# Shaping a minibinder for a Paramecium GSKIP domain

The target is a GSKIP domain-containing protein from Paramecium, possibly just one domain of it.

Target sequence: MDFSKEFEEYIKLNYVSKLLIGNTVNTMTKVKIITLEGEELDLECDIYQGIKVLKYNKVFENMEQLLNQYSQLYCKKFEEDLSKKLNQLVNELEQEEDDEEEI

Its mostly helical site has a hydrophobic stripe of F78, L82, L86, L89, V90 and L93, bordered by polar and charged residues, with N62, E64, Q65 and N68 at one end. An 88-residue minibinder meets it with two helices.

Starting binder: SLKKLINILKILIEIIKQIKKSLENGGNIPPAEKLVKKIIKILKIILKQIKKNGDDGEIPDEIKEEIEELKEELPEVQKEIKKKAKKS

All structures and outcomes here are computed, not measured. Each design changes the running best, initially the starting binder. Residues named below belong to the binder if numbered under 60, and otherwise to the target.

## The edges of the interface

Problem: N25, on helix 1, hydrogen-bonds to N62, E64, Q65 and, through backbone, N68. On helix 2, K48 has no steady contact and K52 forms a salt bridge with E100. Is N25→Y with K48→H and K52→R worth synthesizing if the goal is tighter predicted binding?

Solution: No, it is predicted to bind far worse. No reliable pose emerges, and the three changes cannot be judged separately.

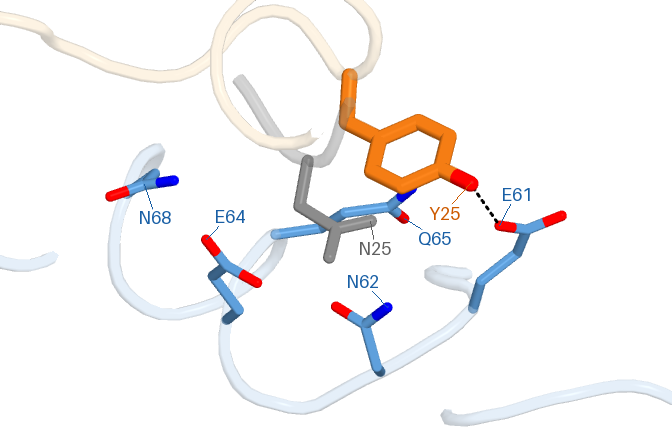
N25→Y near target E61, N62, E64, Q65 and N68, with the old side chain gray, the new one orange and target residues blue. Each close-up shows one of several predicted models, with close polar atoms joined by dashes; a bond that most other predictions lack is treated as absent in the text.

Problem: Which direction does predicted binding move with N25→H alone, amid those same hydrogen bonds?

Solution: Sharply downward, the prediction says, with no dependable placement. Histidine is polar, but its ring may not reproduce the geometry of asparagine's amide.

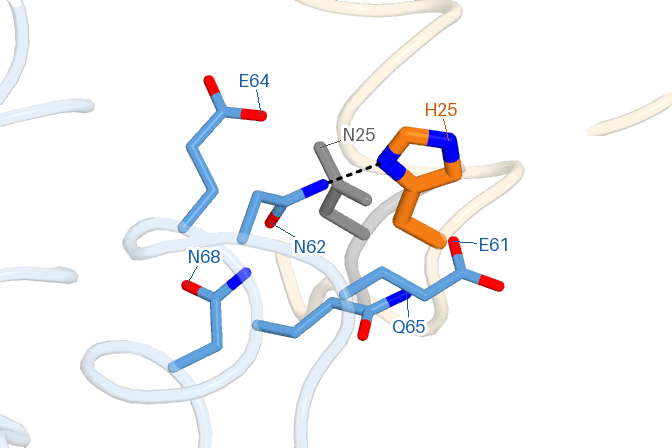
N25→H near target E61, N62, E64, Q65 and N68.

Problem: K4, early in helix 1, forms a salt bridge with E96. Where does K4→L stand relative to the running best?

Solution: Far behind in predicted binding. Leucine cannot pair with a charge, which may matter in this setting, but the pose is too uncertain to establish a cause.

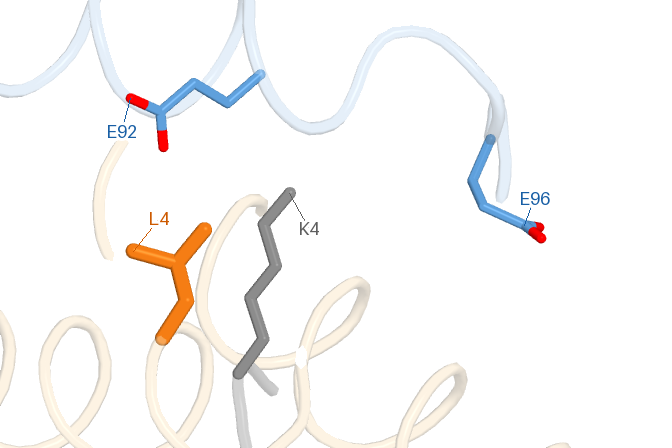
K4→L near target E92 and E96.

Problem: I45, on helix 2, rests against L93. Is I45→K worth making?

Solution: No, it is expected to bind far worse and finds no settled position. A charged side chain likely makes a poor cover for leucine, despite the glutamates nearby.

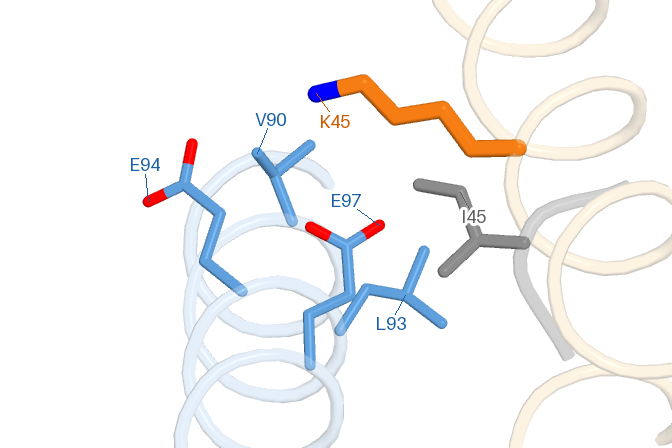
I45→K near target V90, L93, E94 and E97.

Problem: Which way does computed binding move with N25→G, which removes the side chain facing N62, E64 and Q65?

Solution: Steeply downward in the model, without a credible pose. Both larger and smaller replacements fare poorly, suggesting that the amide itself matters.

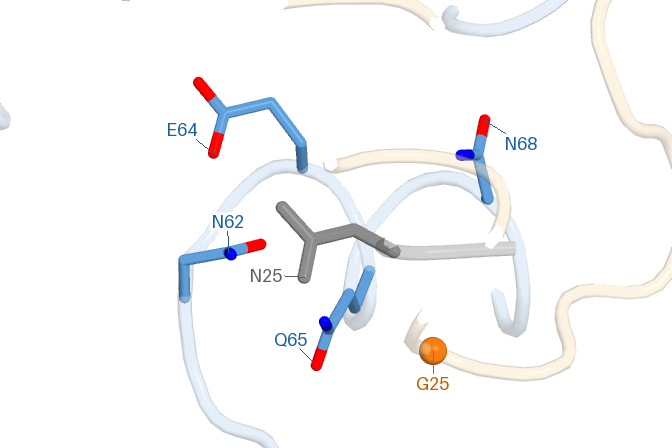
N25→G near target N62, E64, Q65 and N68.

## The leucine stripe and its surroundings

Problem: L12 on helix 1 touches L89, I45 touches L93, and K52 pairs with E100. Where does L12→F with I45→V and K52→Q stand?

Solution: Far behind the running best, as computed, with its placement unresolved. Added bulk, reduced hydrophobic cover or lost charge could each contribute.

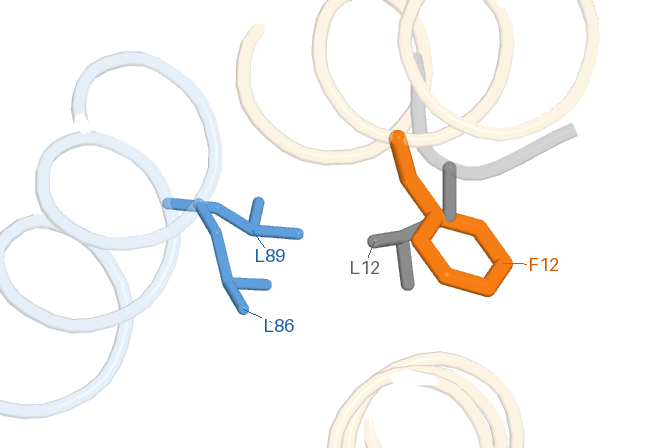
L12→F near target L86 and L89.

Problem: K38, on helix 2, lies against L86 and hydrogen-bonds to S83 and N87. Is K38→Q worth synthesizing?

Solution: No, it is expected to bind much worse, and no trustworthy complex forms. Glutamine may lack the reach or charge that lets lysine serve both greasy and polar neighbours.

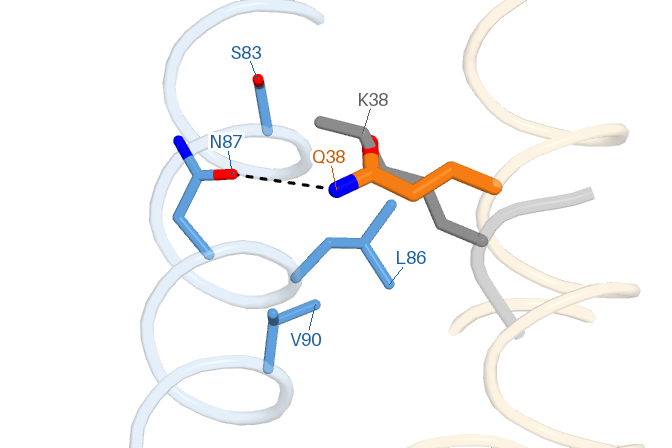
K38→Q near target S83, L86, N87 and V90.

Problem: I11, on helix 1, contacts K85 and L89. Which direction does modelled binding move with I11→T?

Solution: Upward, by prediction, and this becomes the running best. T11 keeps L89 but not K85 in this model. A smaller, partly polar residue may suit the stripe's border, though the contacts alone do not explain the gain.

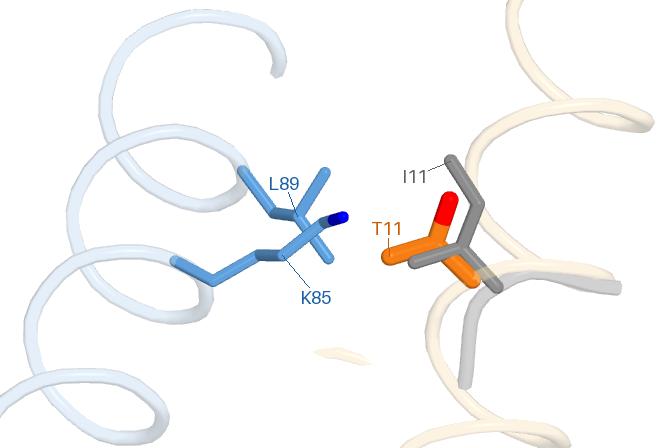
I11→T near target K85 and L89.

Problem: G26, in the loop after helix 1, only grazes N68. Where does G26→R stand against the running best?

Solution: Far behind in modelled binding, with no clear docking position. The turn may need glycine's flexibility or small size.

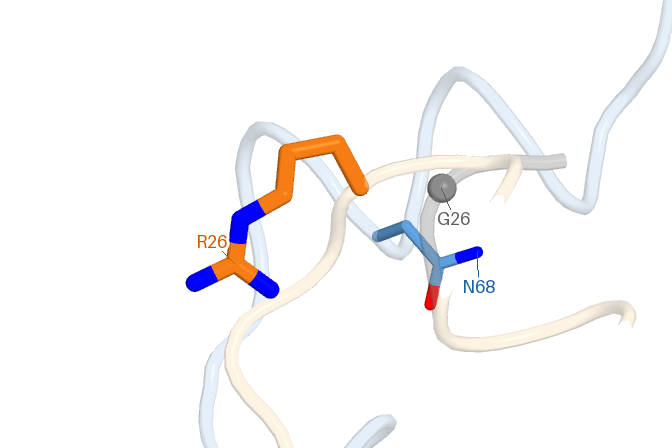
G26→R near target N68.

Problem: I8, on helix 1, sits against L89 and L93. Is I8→L worth making?

Solution: No, predicted binding is far worse. L8 keeps both partners and adds E92, while I19 gains L82, I29 gains E79, and S22 hydrogen-bonds to E64. These contacts do not explain the drop, and they show that touching more need not help.

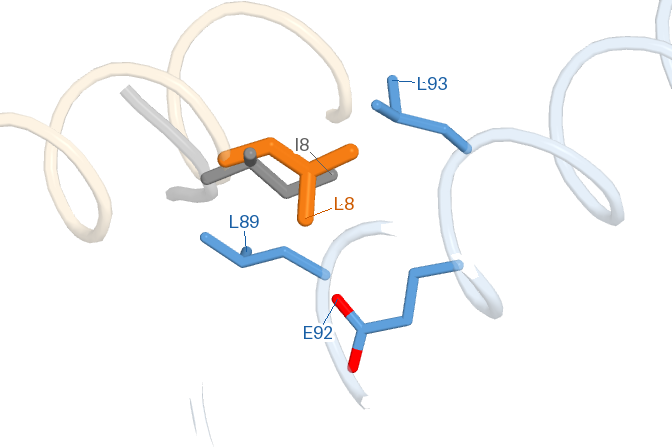
I8→L near target L89, E92 and L93.

Problem: I15, midway along helix 1, contacts L82, K85 and L86. Which way does predicted binding move with I15→L?

Solution: Downward, according to the model. L15 retains K85 and L86 but loses L82, so isoleucine's branching near the backbone probably fits this spot better.

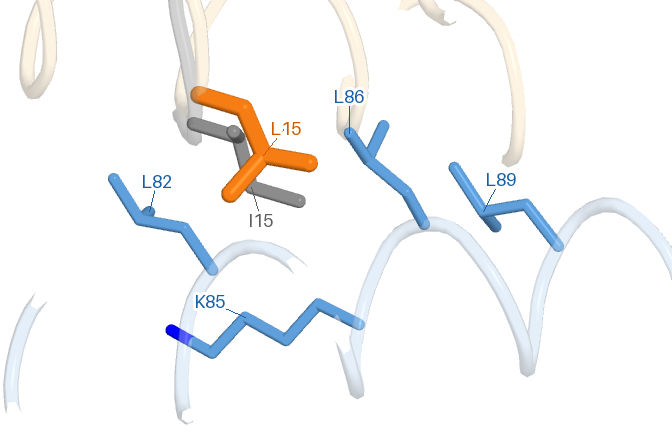
I15→L near target L82, K85, L86 and L89.

Problem: T11 touches L89, K38 touches L86 and hydrogen-bonds to N87, and I39 on helix 2 touches L86. Where does T11→V with K38→E and I39→L stand?

Solution: Far behind in predicted binding, with no reliable pose. Losing lysine is a plausible cause given K38→Q, but no change is isolated here.

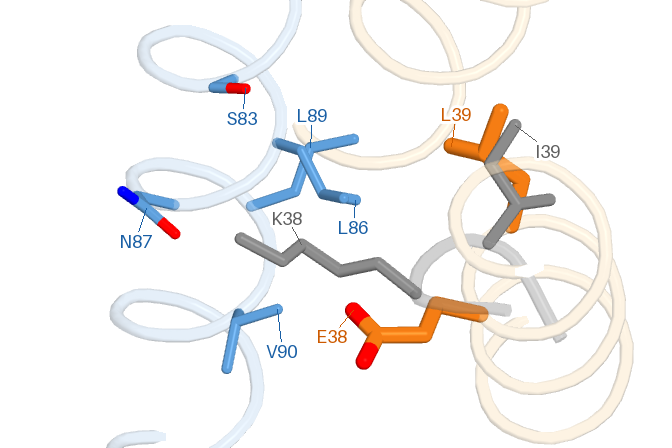
K38→E and I39→L near target S83, L86, N87, L89 and V90.

## The ends of helix 1 and their neighbours

Problem: K21, late in helix 1, just brushes E64. Is K21→H worth synthesizing?

Solution: Probably not; predicted binding looks about the same, so the running best stays. H21 gains a hydrogen bond to E64 while N25 loses its own, and the two may cancel.

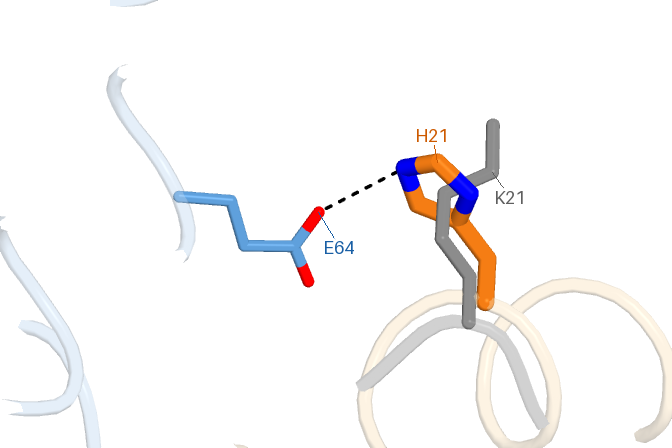
K21→H near target E64.

Problem: The neighbouring S22 rests on F78. Which direction does computed binding move with S22→N?

Solution: Upward in the prediction, giving a new running best that also carries T11. N22 keeps F78 and adds a hydrogen bond to E64. Its longer side chain likely links the hydrophobic stripe to the polar patch.

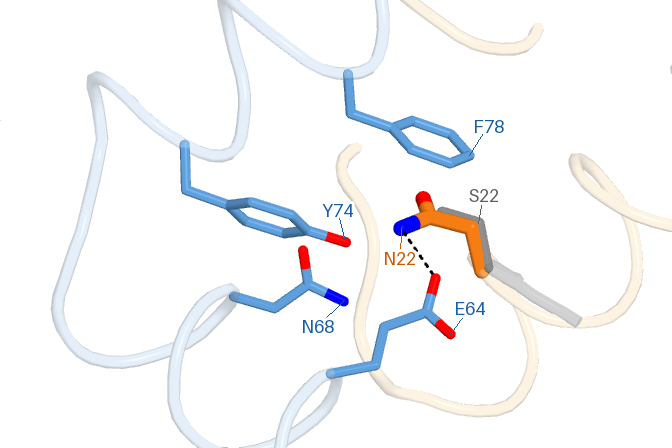
S22→N near target E64, N68, Y74 and F78.

Problem: L5, early in helix 1, hardly reaches L93. Where does L5→Y stand relative to the running best?

Solution: Far behind, as modelled. The binder has no convincing placement, so no contacts explain why the ring fares poorly in this design.

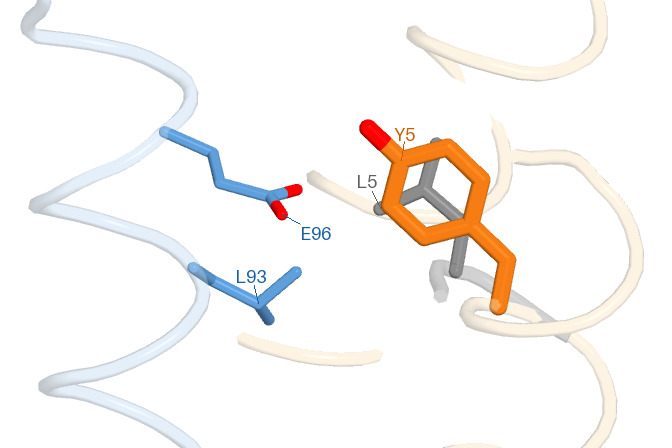
L5→Y near target L93 and E96.

Problem: S1 makes a backbone hydrogen bond with E96, G26 grazes N68, and L35 on helix 2 contacts E79, L82, S83 and L86. Is S1→H with G26→P and L35→F worth making?

Solution: No, it is predicted to bind far worse, and its pose is undetermined. Proline could strain the turn or phenylalanine could crowd the stripe, but their effects are inseparable from each other and from S1→H.

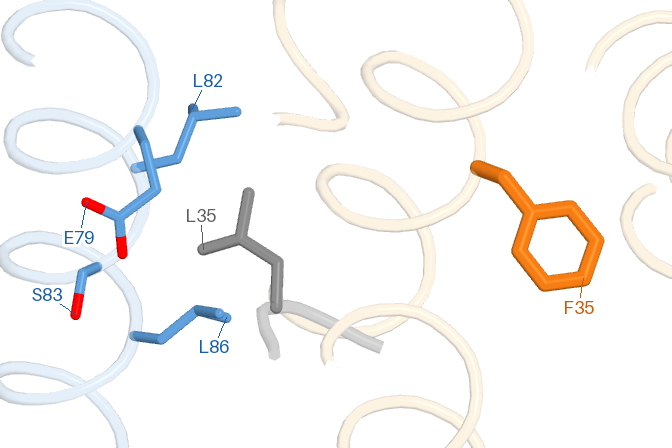
L35→F, laid onto the earlier design's pose, near target E79, L82, S83 and L86.

Problem: K4 pairs with E96, L5 hardly reaches L93, and Q18 on helix 1 lies against L82. Which way does modelled binding move with K4→L, L5→Y and Q18→A together?

Solution: Upward, by prediction, making this the running best. L4 leans on E96, Y5 settles against L93, and A18 leaves L82 and only skims F78. K4→L and L5→Y each fared far worse alone on earlier designs, so their effects appear to depend on context. They may cooperate, or alanine may let the helix seat differently; no single change can take the credit.

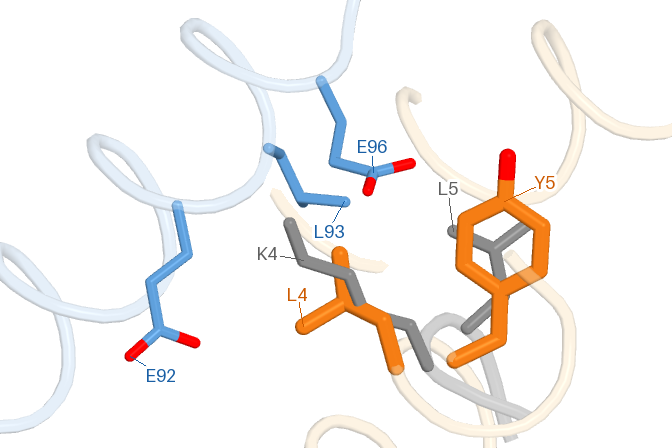
K4→L and L5→Y near target E92, L93 and E96.

## The whole interface

The best design overall carries K4→L, L5→Y, I11→T, Q18→A and S22→N. Its predicted binding is far better than the start's, and its interface is modelled with confidence.

Final binder: SLKLYINILKTLIEIIKAIKKNLENGGNIPPAEKLVKKIIKILKIILKQIKKNGDDGEIPDEIKEEIEELKEELPEVQKEIKKKAKKS

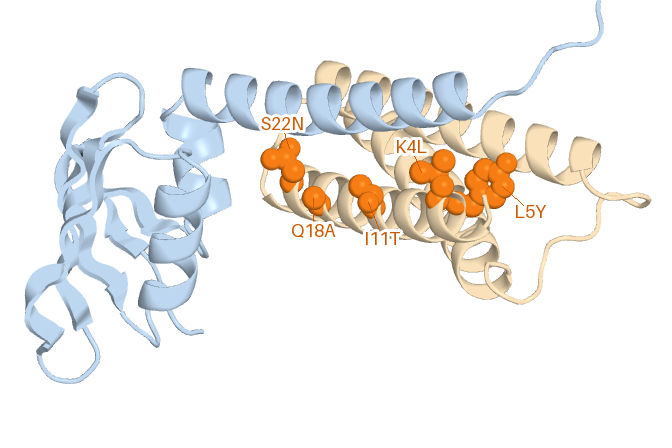
The final complex, with the target pale blue, the binder pale orange and side chains that differ from the start as orange spheres.

The predictions favor well-fitted aliphatic side chains along the target's leucine stripe. I8, L12 and I15 cover it from helix 1, and L35, I39, I42, I45 and I46 from helix 2. Shape matters, since even leucine is disfavored at 8 and 15, and so does avoiding lysine's charge at 45.

At the borders, they favor threonine at 11 beside K85 and L89, and lysine at 38 spanning L86, S83 and N87. The polar patch around E64 suits asparagine at both 22 and 25, with glycine kept in the turn at 26. They disfavor replacing N25, K38 or G26 in the ways tried here.

Near L93 and E96, the predictions support L4 and Y5 only as a set with A18, and argue against introducing either alone.